A glutamate on one of the target's helices stood out in this site, meeting a binder helix and a binder loop at once. The target was a DUF6957 domain-containing protein from Pseudomonadaceae, and the binder was a 90-residue minibinder. All complexes were modeled, and the binding outcomes drawn from them were predictions rather than measurements.

Target sequence: MSQQTARLALLQAPGTAMIGHQLTNAHAIELIAEGFPGRHFCLVRDWIWVDLALPEAVREELNRIPLLPVMLYANCVVTDSLGRFGEGDWVRSTPLVSFTHGCFFETHDTVYALLGHGVRKRAELSAMVKIFRVERE

Starting binder: GRVVVPFPLEEMGEVIKVLSERFKAASKSEPKIKRVGERVNEEKGTISLIFDFDSKEKVWELVKEVMSSSKLPENTKEIILNRFKYFLGI

Here is the predicted structure of the unmutated complex.
């Protein structure tokens, strides 16, 4: 299954509305600096909270560290502190470490600020792994 | 130094994705391991683990430690360990 097919399947899948926060970009950045000092961050809109379906053996491996079986997909990056993504790019996160203040989706790599409203969906971890940005070898 | 260890994406993508998170967590306490990441290559059909390190021996020790505590099937653990041995040159 190609990346494009996996992305389209996720985007077309049914979901439920999630109420988000109406933080300004500047206010979100200030709150991240206070609560997650020194962390790389990414402000996003049009986001999808993805509850992961995964095999039992894989879930047991995940449970050996404090990660939750959730990943984020967002259609619109607003700003990325490392410049990895431009405004309007889509992004897919690694698994969730913590979710705080109803808007800060923390992963091992990045704190994502979930701006505005989004949707909640379920997907296989295998499908989410295939939704990736092109990388240099 | 740097090592890139490829695995088949369709067969092992979920396992390798979760293990990358385990290796990231374990590496926080090992200063000789500078970065743990992963990379998907759709054209080759691979997902690769990437280690940046000052000591390949510390990478091997970390991999063995994580695999020894893993509940994955023994044949899966053996495949992973053998690939790390090969690509690390051990």
């Amino acid at each position: 299954m190609s990346q494009q097919t996996a992305r389209l399947a996720l985007l077309q899948a049914p979901g439920t509305a999630m109420i988000g926060h109406q933080l300004t970009n500047a206010h979100a950045i200030e709150l991240i600096a206070e609560g997650f000092p020194g962390r790389h961050f990414c402000l996003v809109r049009d986001w999808i909270w993805v509850d992961l379906a995964l095999p039992e053996a894989v879930r047991e491996e995940l449970n050996r560290i404090p990660l939750l079986p959730v990943m984020l997909y967002a259609n619109c990056v607003v700003t990325d502190s490392l410049g990895r993504f431009g405004e309007g790019d889509w992004v897919r996160s690694t698994p969730l470490v913590s979710f705080t203040h109803g808007c800060f989706f923390e992963t091992h790599d990045t704190v994502y600020a979930l701006l505005g409203h989004g949707v909640r969906k379920r997907a296989e971890l295998s499908a989410m792994v295939k939704i990736f940005r092109v990388e240099r070898e | 130094g740097r090592v890139v260890v490829p695995f088949p994406l369709e067969e092992m993508g979920e396992v390798i994705k979760v293990l990358s998170e385990r290796f990231k967590a374990a590496s926080k306490s090992e200063p000789k391991i500078k970065r743990v990441g992963e990379r998907v290559n759709e054209e080759k059909g691979t997902i690769s683990l990437i280690f940046d390190f000052d000591s390949k021996e510390k990478v091997w020790e970390l991999v063995k430690e994580v695999m020894s505590s893993s509940k994955l099937p023994e044949n899966t653990k053996e495949i992973i360990l053998n690939r790390f041995k090969y690509f690390l040159g051990i």

That glutamate was the target's Glu61. The binder's first helix also ran past target Leu62, Leu67, Pro95, Leu125 and Val129. Each step made one swap in the template, meaning the best binder up to that point.

## Step 1: Arg39 to Gln

The Arg39 to Gln form was predicted to perform worse than the template and was dropped. Arg39, on the binder's second strand, had no consistent target contact, and the variant could not be placed reliably, so contacts did not explain the loss.

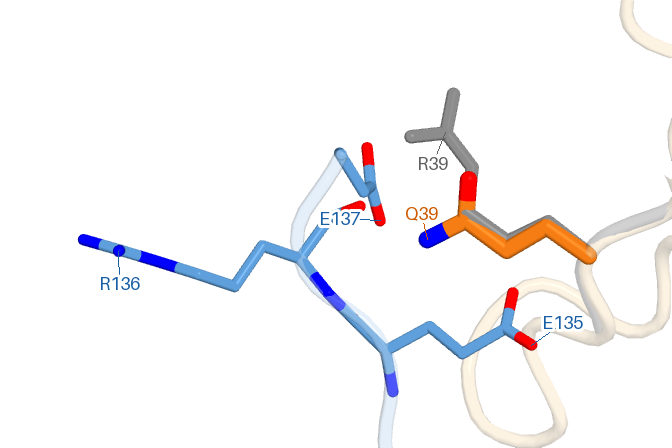
Arg39 (gray) to Gln (orange), overlaid on the earlier pose, with target Glu135, Arg136 and Glu137 in blue. In every panel, a dashed line is a polar contact in that particular model; only those that persist from model to model count as bonds in the text.

## Step 2: Glu21 to Trp

Glu21 to Trp appeared to boost predicted binding and was carried forward. On the first helix, the glutamate had touched target Leu67 and Pro95 and hydrogen-bonded to His108. Tryptophan gave up that bond but added target Leu62 and Met71. A large ring probably suited this nonpolar patch better than a carboxylate.

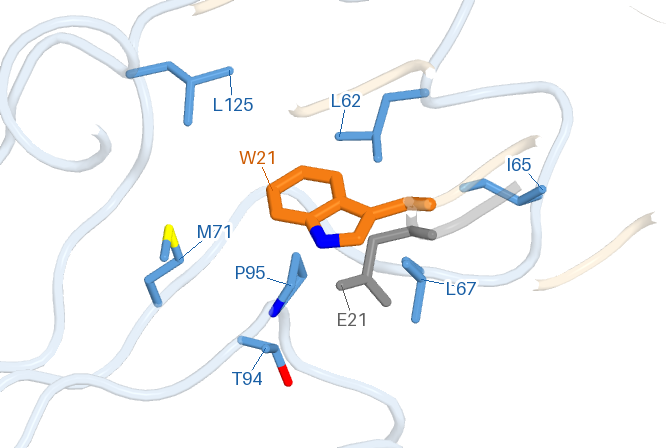
Glu21 to Trp, with target Leu62, Leu67, Met71 and Pro95.

## Step 3: Ala25 to Gln

What Ala25 to Gln produced was weaker modeled binding, so alanine stayed. One helical turn beyond binder Trp21, it had only grazed target Ile65. Glutamine lay against target Ile65 and Pro66 and hydrogen-bonded to His108, which perhaps failed to repay the cost of taking its amide out of water.

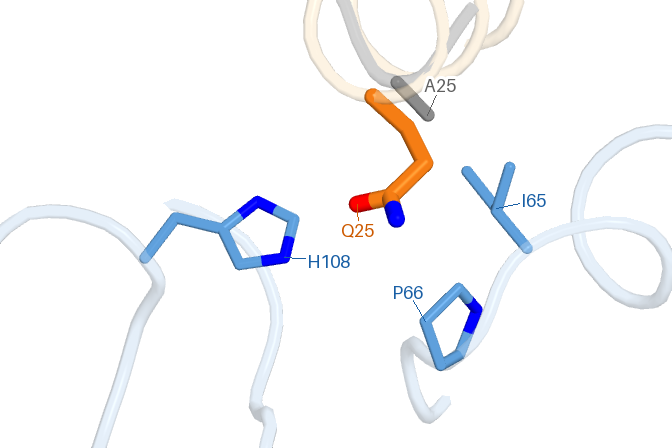
Ala25 to Gln, with target Ile65, Pro66 and His108.

## Step 4: Leu72 to Asn

The Leu72 to Asn form was computed to perform far worse than the template and was discarded. In the loop after the binder's second helix, leucine had rested against target Glu61, whereas asparagine hydrogen-bonded to it. Nonpolar cover apparently mattered more here than another polar partner.

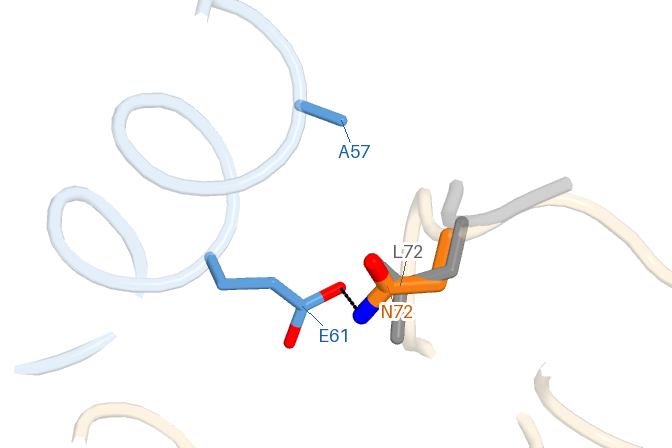
Leu72 to Asn, with target Ala57 and Glu61.

## Step 5: Arg22 to Ile

Arg22 to Ile appeared to compromise predicted binding severely and was not kept. This first-helix arginine had formed a salt bridge with target Glu61 and lain along Arg64 and Ile65, despite Arg64's like charge. Losing its reach and charge was a plausible cause, though the variant's placement was too uncertain to tell.

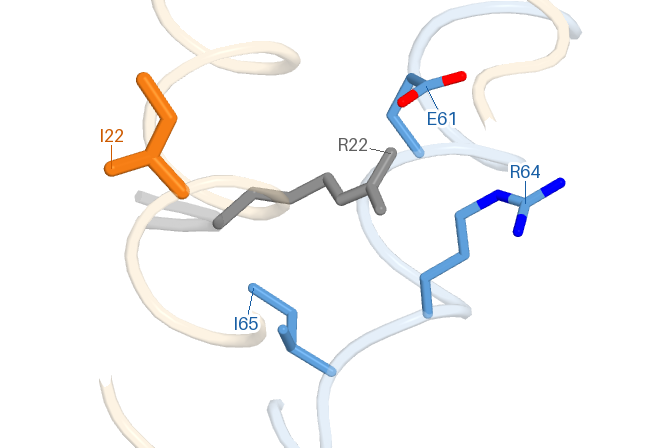
Arg22 to Ile, overlaid on the earlier pose, with target Glu61, Arg64 and Ile65.

## Step 6: Ala25 to Tyr

Ala25 to Tyr produced tighter predicted binding and joined Trp21 in the template. Where alanine had hardly reached target Ile65, tyrosine covered Ile65, Pro66 and His108, and binder Trp21 gained target Leu125. Glutamine had reached the same residues as tyrosine, suggesting that the broad aromatic face made the difference.

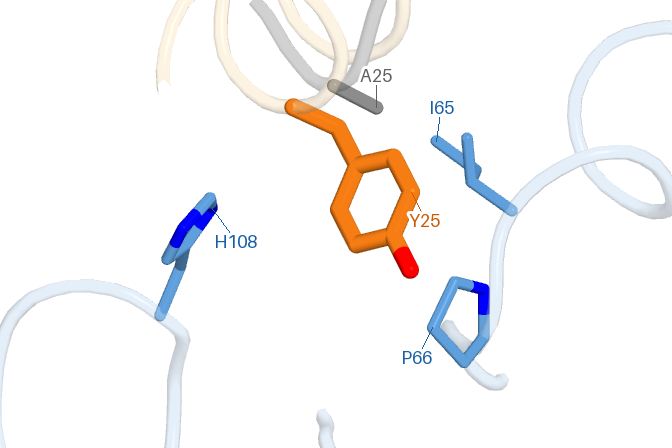
Ala25 to Tyr, with target Ile65, Pro66 and His108.

## Step 7: Lys71 to Ser

The Lys71 to Ser form was predicted to perform on a par with the template, which stayed. Serine replaced a like-charge approach to target Arg64 with a hydrogen bond. Both loop residues made a backbone hydrogen bond to target Glu61, which may explain why the side chain mattered little.

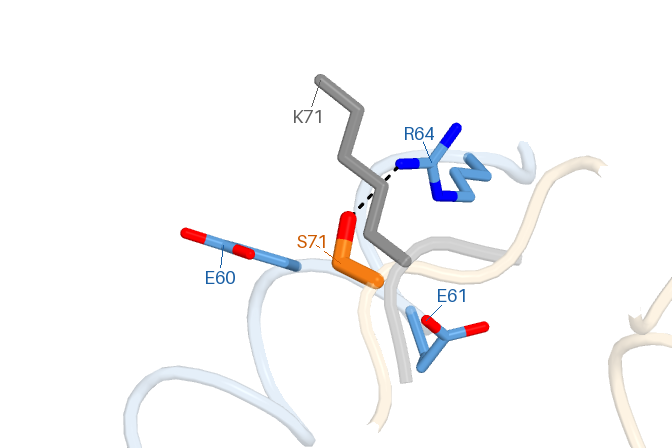
Lys71 to Ser, with target Glu60, Glu61 and Arg64.

## Step 8: Trp21 to Val

In the models, Trp21 to Val appeared to compromise binding badly, so tryptophan remained. Valine touched target Ile65, Leu67 and Pro95 but missed Leu62, Met71 and Leu125, which the ring had reached. Nonpolar character without size seemed insufficient.

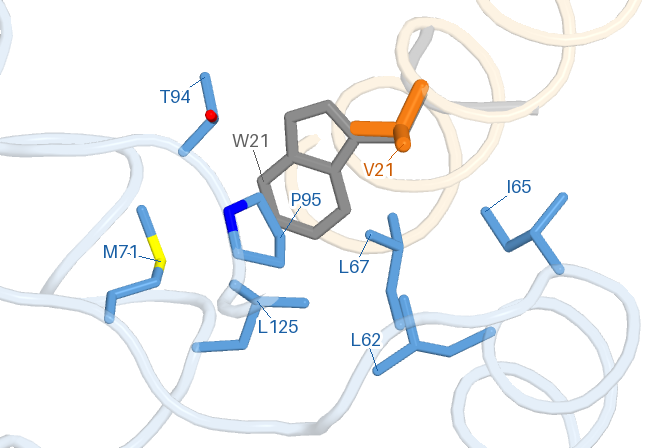
Trp21 to Val, with target Leu62, Met71, Pro95 and Leu125.

## Step 9: Lys17 to Asp

Lys17 to Asp left predicted binding essentially unaltered and was not adopted. This first-helix lysine had touched target Val129 while sitting near the positive Arg92. Aspartate kept the contact and removed the like-charge pairing, so relieving that repulsion was apparently not enough to help.

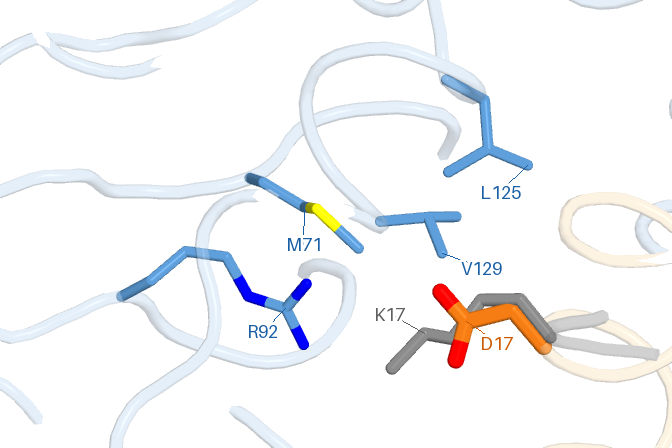
Lys17 to Asp, with target Arg92 and Val129.

## Step 10: Ser70 to Trp

The Ser70 to Trp form was predicted to fare far worse than the template and was set aside. Both loop residues hydrogen-bonded to target Glu61, but tryptophan also pressed against it, and binder Val18 lost contact with target Glu61 and Leu62. The bulk may have wedged the first helix out of position.

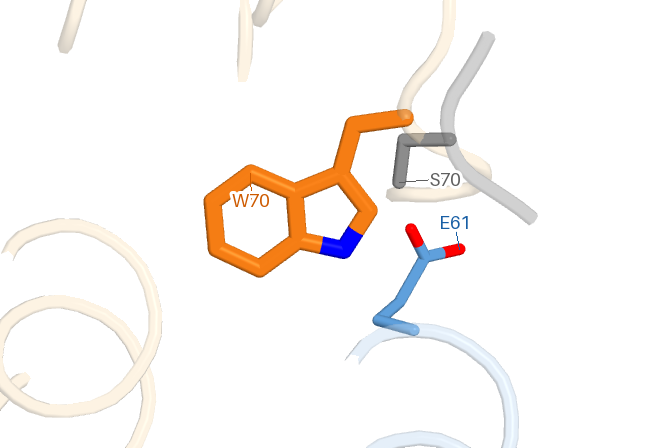
Ser70 to Trp, with target Glu61.

## Step 11: Val18 to Leu

Val18 to Leu appeared to weaken computed binding sharply, and valine stayed. Either first-helix residue met target Val58, Glu61 and Leu62, but with leucine, binder Arg22 no longer lay against target Glu61, nor binder Glu42 against target Gln3. This suggested a space too snug for the larger side chain.

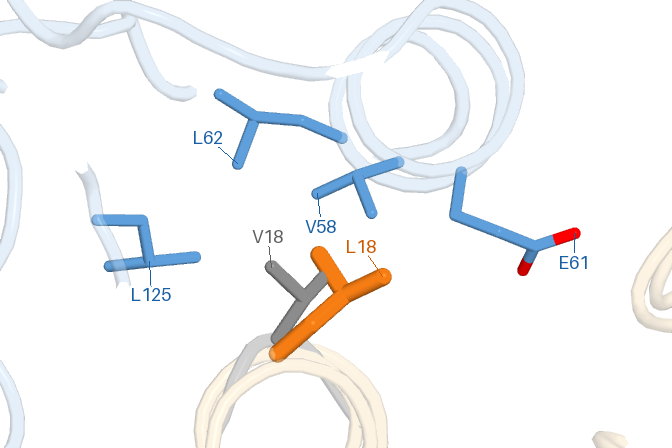
Val18 to Leu, with target Val58, Glu61 and Leu62.

## Step 12: Tyr25 to Thr

What Tyr25 to Thr produced was much weaker predicted binding, so tyrosine was retained. Threonine held on to target Ile65 but lost Pro66 and His108, presumably being too short to span the surface the ring had covered.

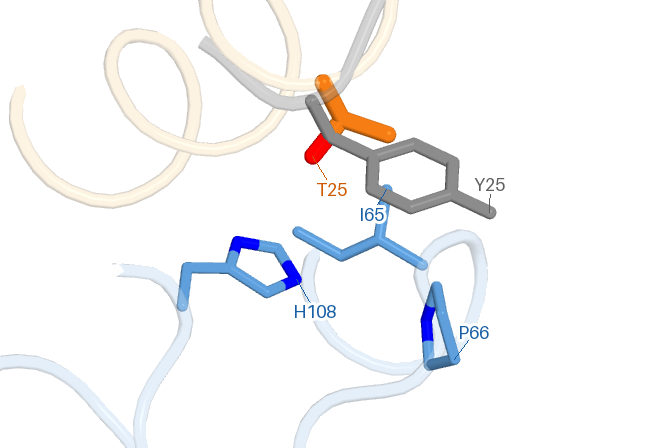
Tyr25 to Thr, with target Ile65, Pro66 and His108.

## Step 13: Lys17 to Phe

The Lys17 to Phe form was predicted to perform far better than the template and replaced it. Phenylalanine kept target Val129 and added Met71, Pro95 and Leu125. Binder Trp21 left target Leu62, Met71 and Leu125 and met His108, while binder Tyr25 gained target Leu67 and binder Leu72 gained target Ala57. Since aspartate had been neutral here, the benefit probably came from covering nonpolar surface more than from removing a positive charge.

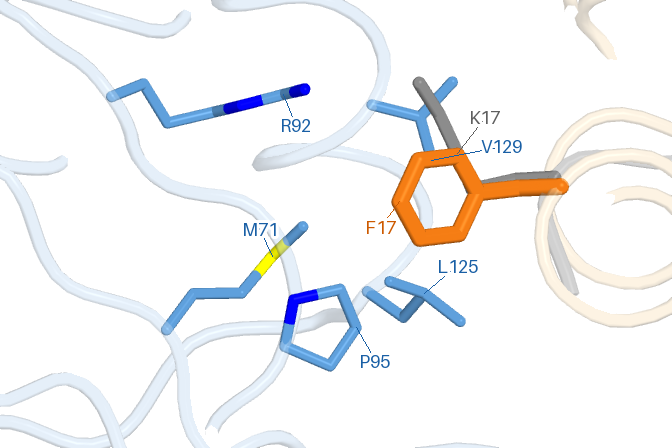
Lys17 to Phe, with target Met71, Pro95, Leu125 and Val129.

## Step 14: Trp21 to Val beside Phe17

Trp21 to Val again appeared to compromise predicted binding severely and was dropped. Valine kept target Leu67 and Pro95 and added Ile65, but lost Thr94 and His108. New contacts elsewhere, including a salt bridge from binder Glu38 to target Arg92, did not compensate. Binder Phe17 had seemingly not made the tryptophan redundant.

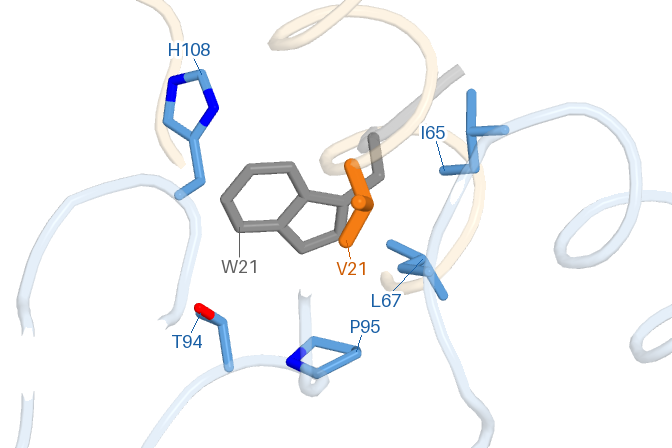
Trp21 to Val, with target Leu67, Thr94, Pro95 and His108.

## Step 15: Glu10 to Asp

Glu10 to Asp produced about the same modeled binding, and the template stood. Both acids formed a salt bridge from the first helix to target Lys130, whose flexible side chain could probably absorb the difference in length.

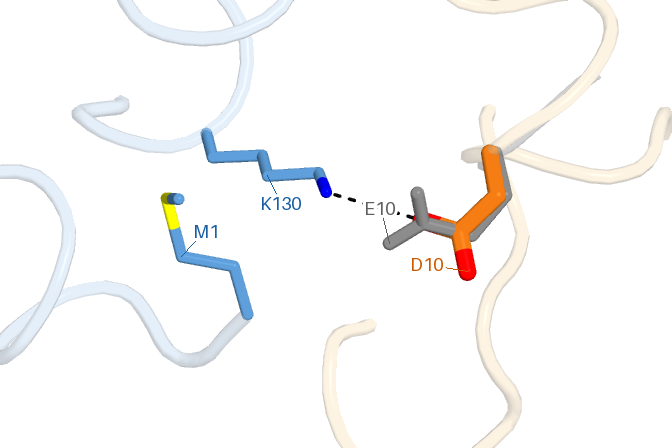
Glu10 to Asp, with target Met1 and Lys130.

## Step 16: Glu42 to His

The Glu42 to His form was computed to perform about level with the template and was not kept. The loop glutamate had touched target Ser2 and Gln3, hydrogen-bonding to the latter's backbone. Histidine touched target Gln3 and Lys130 and bonded to the Lys130 backbone instead, apparently an even trade.

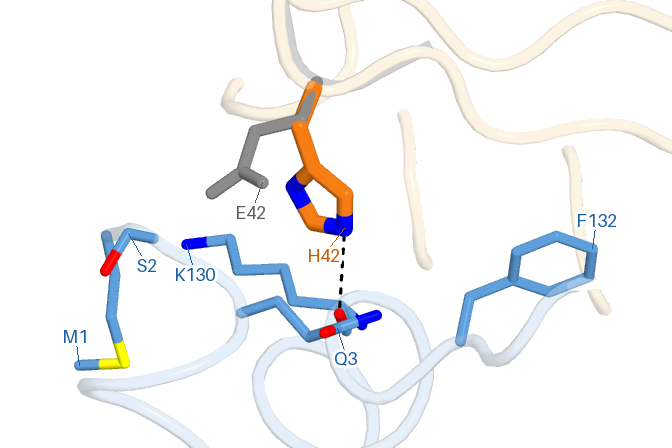
Glu42 to His, with target Ser2, Gln3 and Lys130.

## Step 17: Ser70 to His

Ser70 to His appeared to damage predicted binding heavily, so serine remained. Like tryptophan, histidine kept the hydrogen bond to target Glu61 while leaning on that residue. Binder Glu14 lost target Pro55 and binder Phe17 lost target Pro95, although other contacts formed. Bulk in this loop again seemed to disturb the first helix.

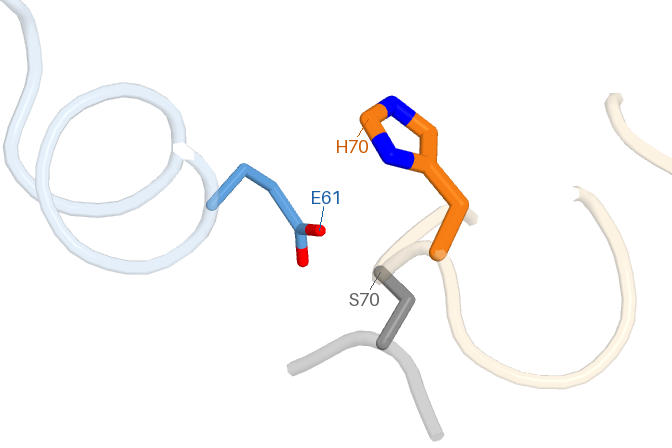
Ser70 to His, with target Glu61.

## Step 18: Leu9 to Val

Leu9 to Val left expected binding about unaltered and was not carried forward. Early in the first helix, leucine had skimmed target Val129 and Lys130, and valine skimmed only Val129. There was probably little to lose.

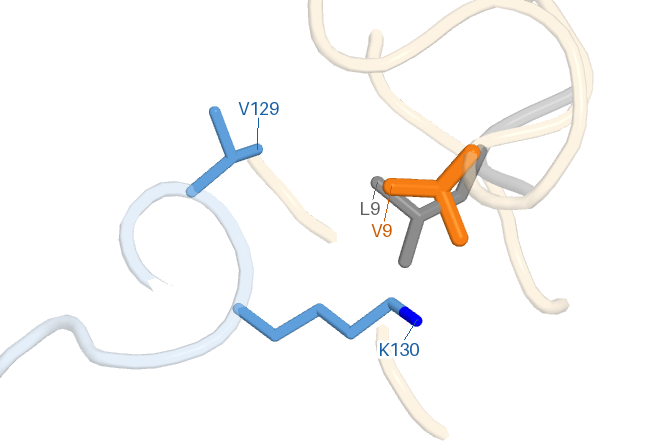
Leu9 to Val, with target Val129 and Lys130.

## The final design

The best of the series was the template from step 13, which combined Glu21 to Trp, Ala25 to Tyr and Lys17 to Phe. It was predicted to bind far better than the start, and its interface was modeled with confidence.

Final binder: GRVVVPFPLEEMGEVIFVLSWRFKYASKSEPKIKRVGERVNEEKGTISLIFDFDSKEKVWELVKEVMSSSKLPENTKEIILNRFKYFLGI

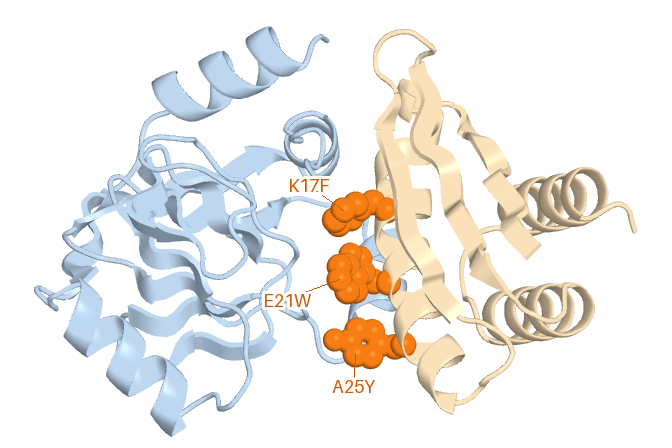
The final complex, with the target pale blue, the binder pale orange and the changed side chains Phe17, Trp21 and Tyr25 as orange spheres.

The predictions favored aromatic side chains along one face of the binder's first helix: Phe17 against target Met71, Leu125 and Val129, Trp21 over target Leu67, Thr94 and Pro95, and Tyr25 across target Ile65, Pro66 and His108. Around target Glu61 they favored a binder with compact Val18, salt-bridging Arg22, small hydrogen-bonding Ser70 and nonpolar Leu72. Binder positions 9, 10, 42 and 71 each tolerated the one alternative tried.

The binder swaps to avoid, on these predictions, were added bulk at 18 or 70, small side chains at 21 or 25, isoleucine at 22 and, for unclear reasons, glutamine at 39. Amides at 25 and 72 were also disfavored, even though each made a hydrogen bond to the target.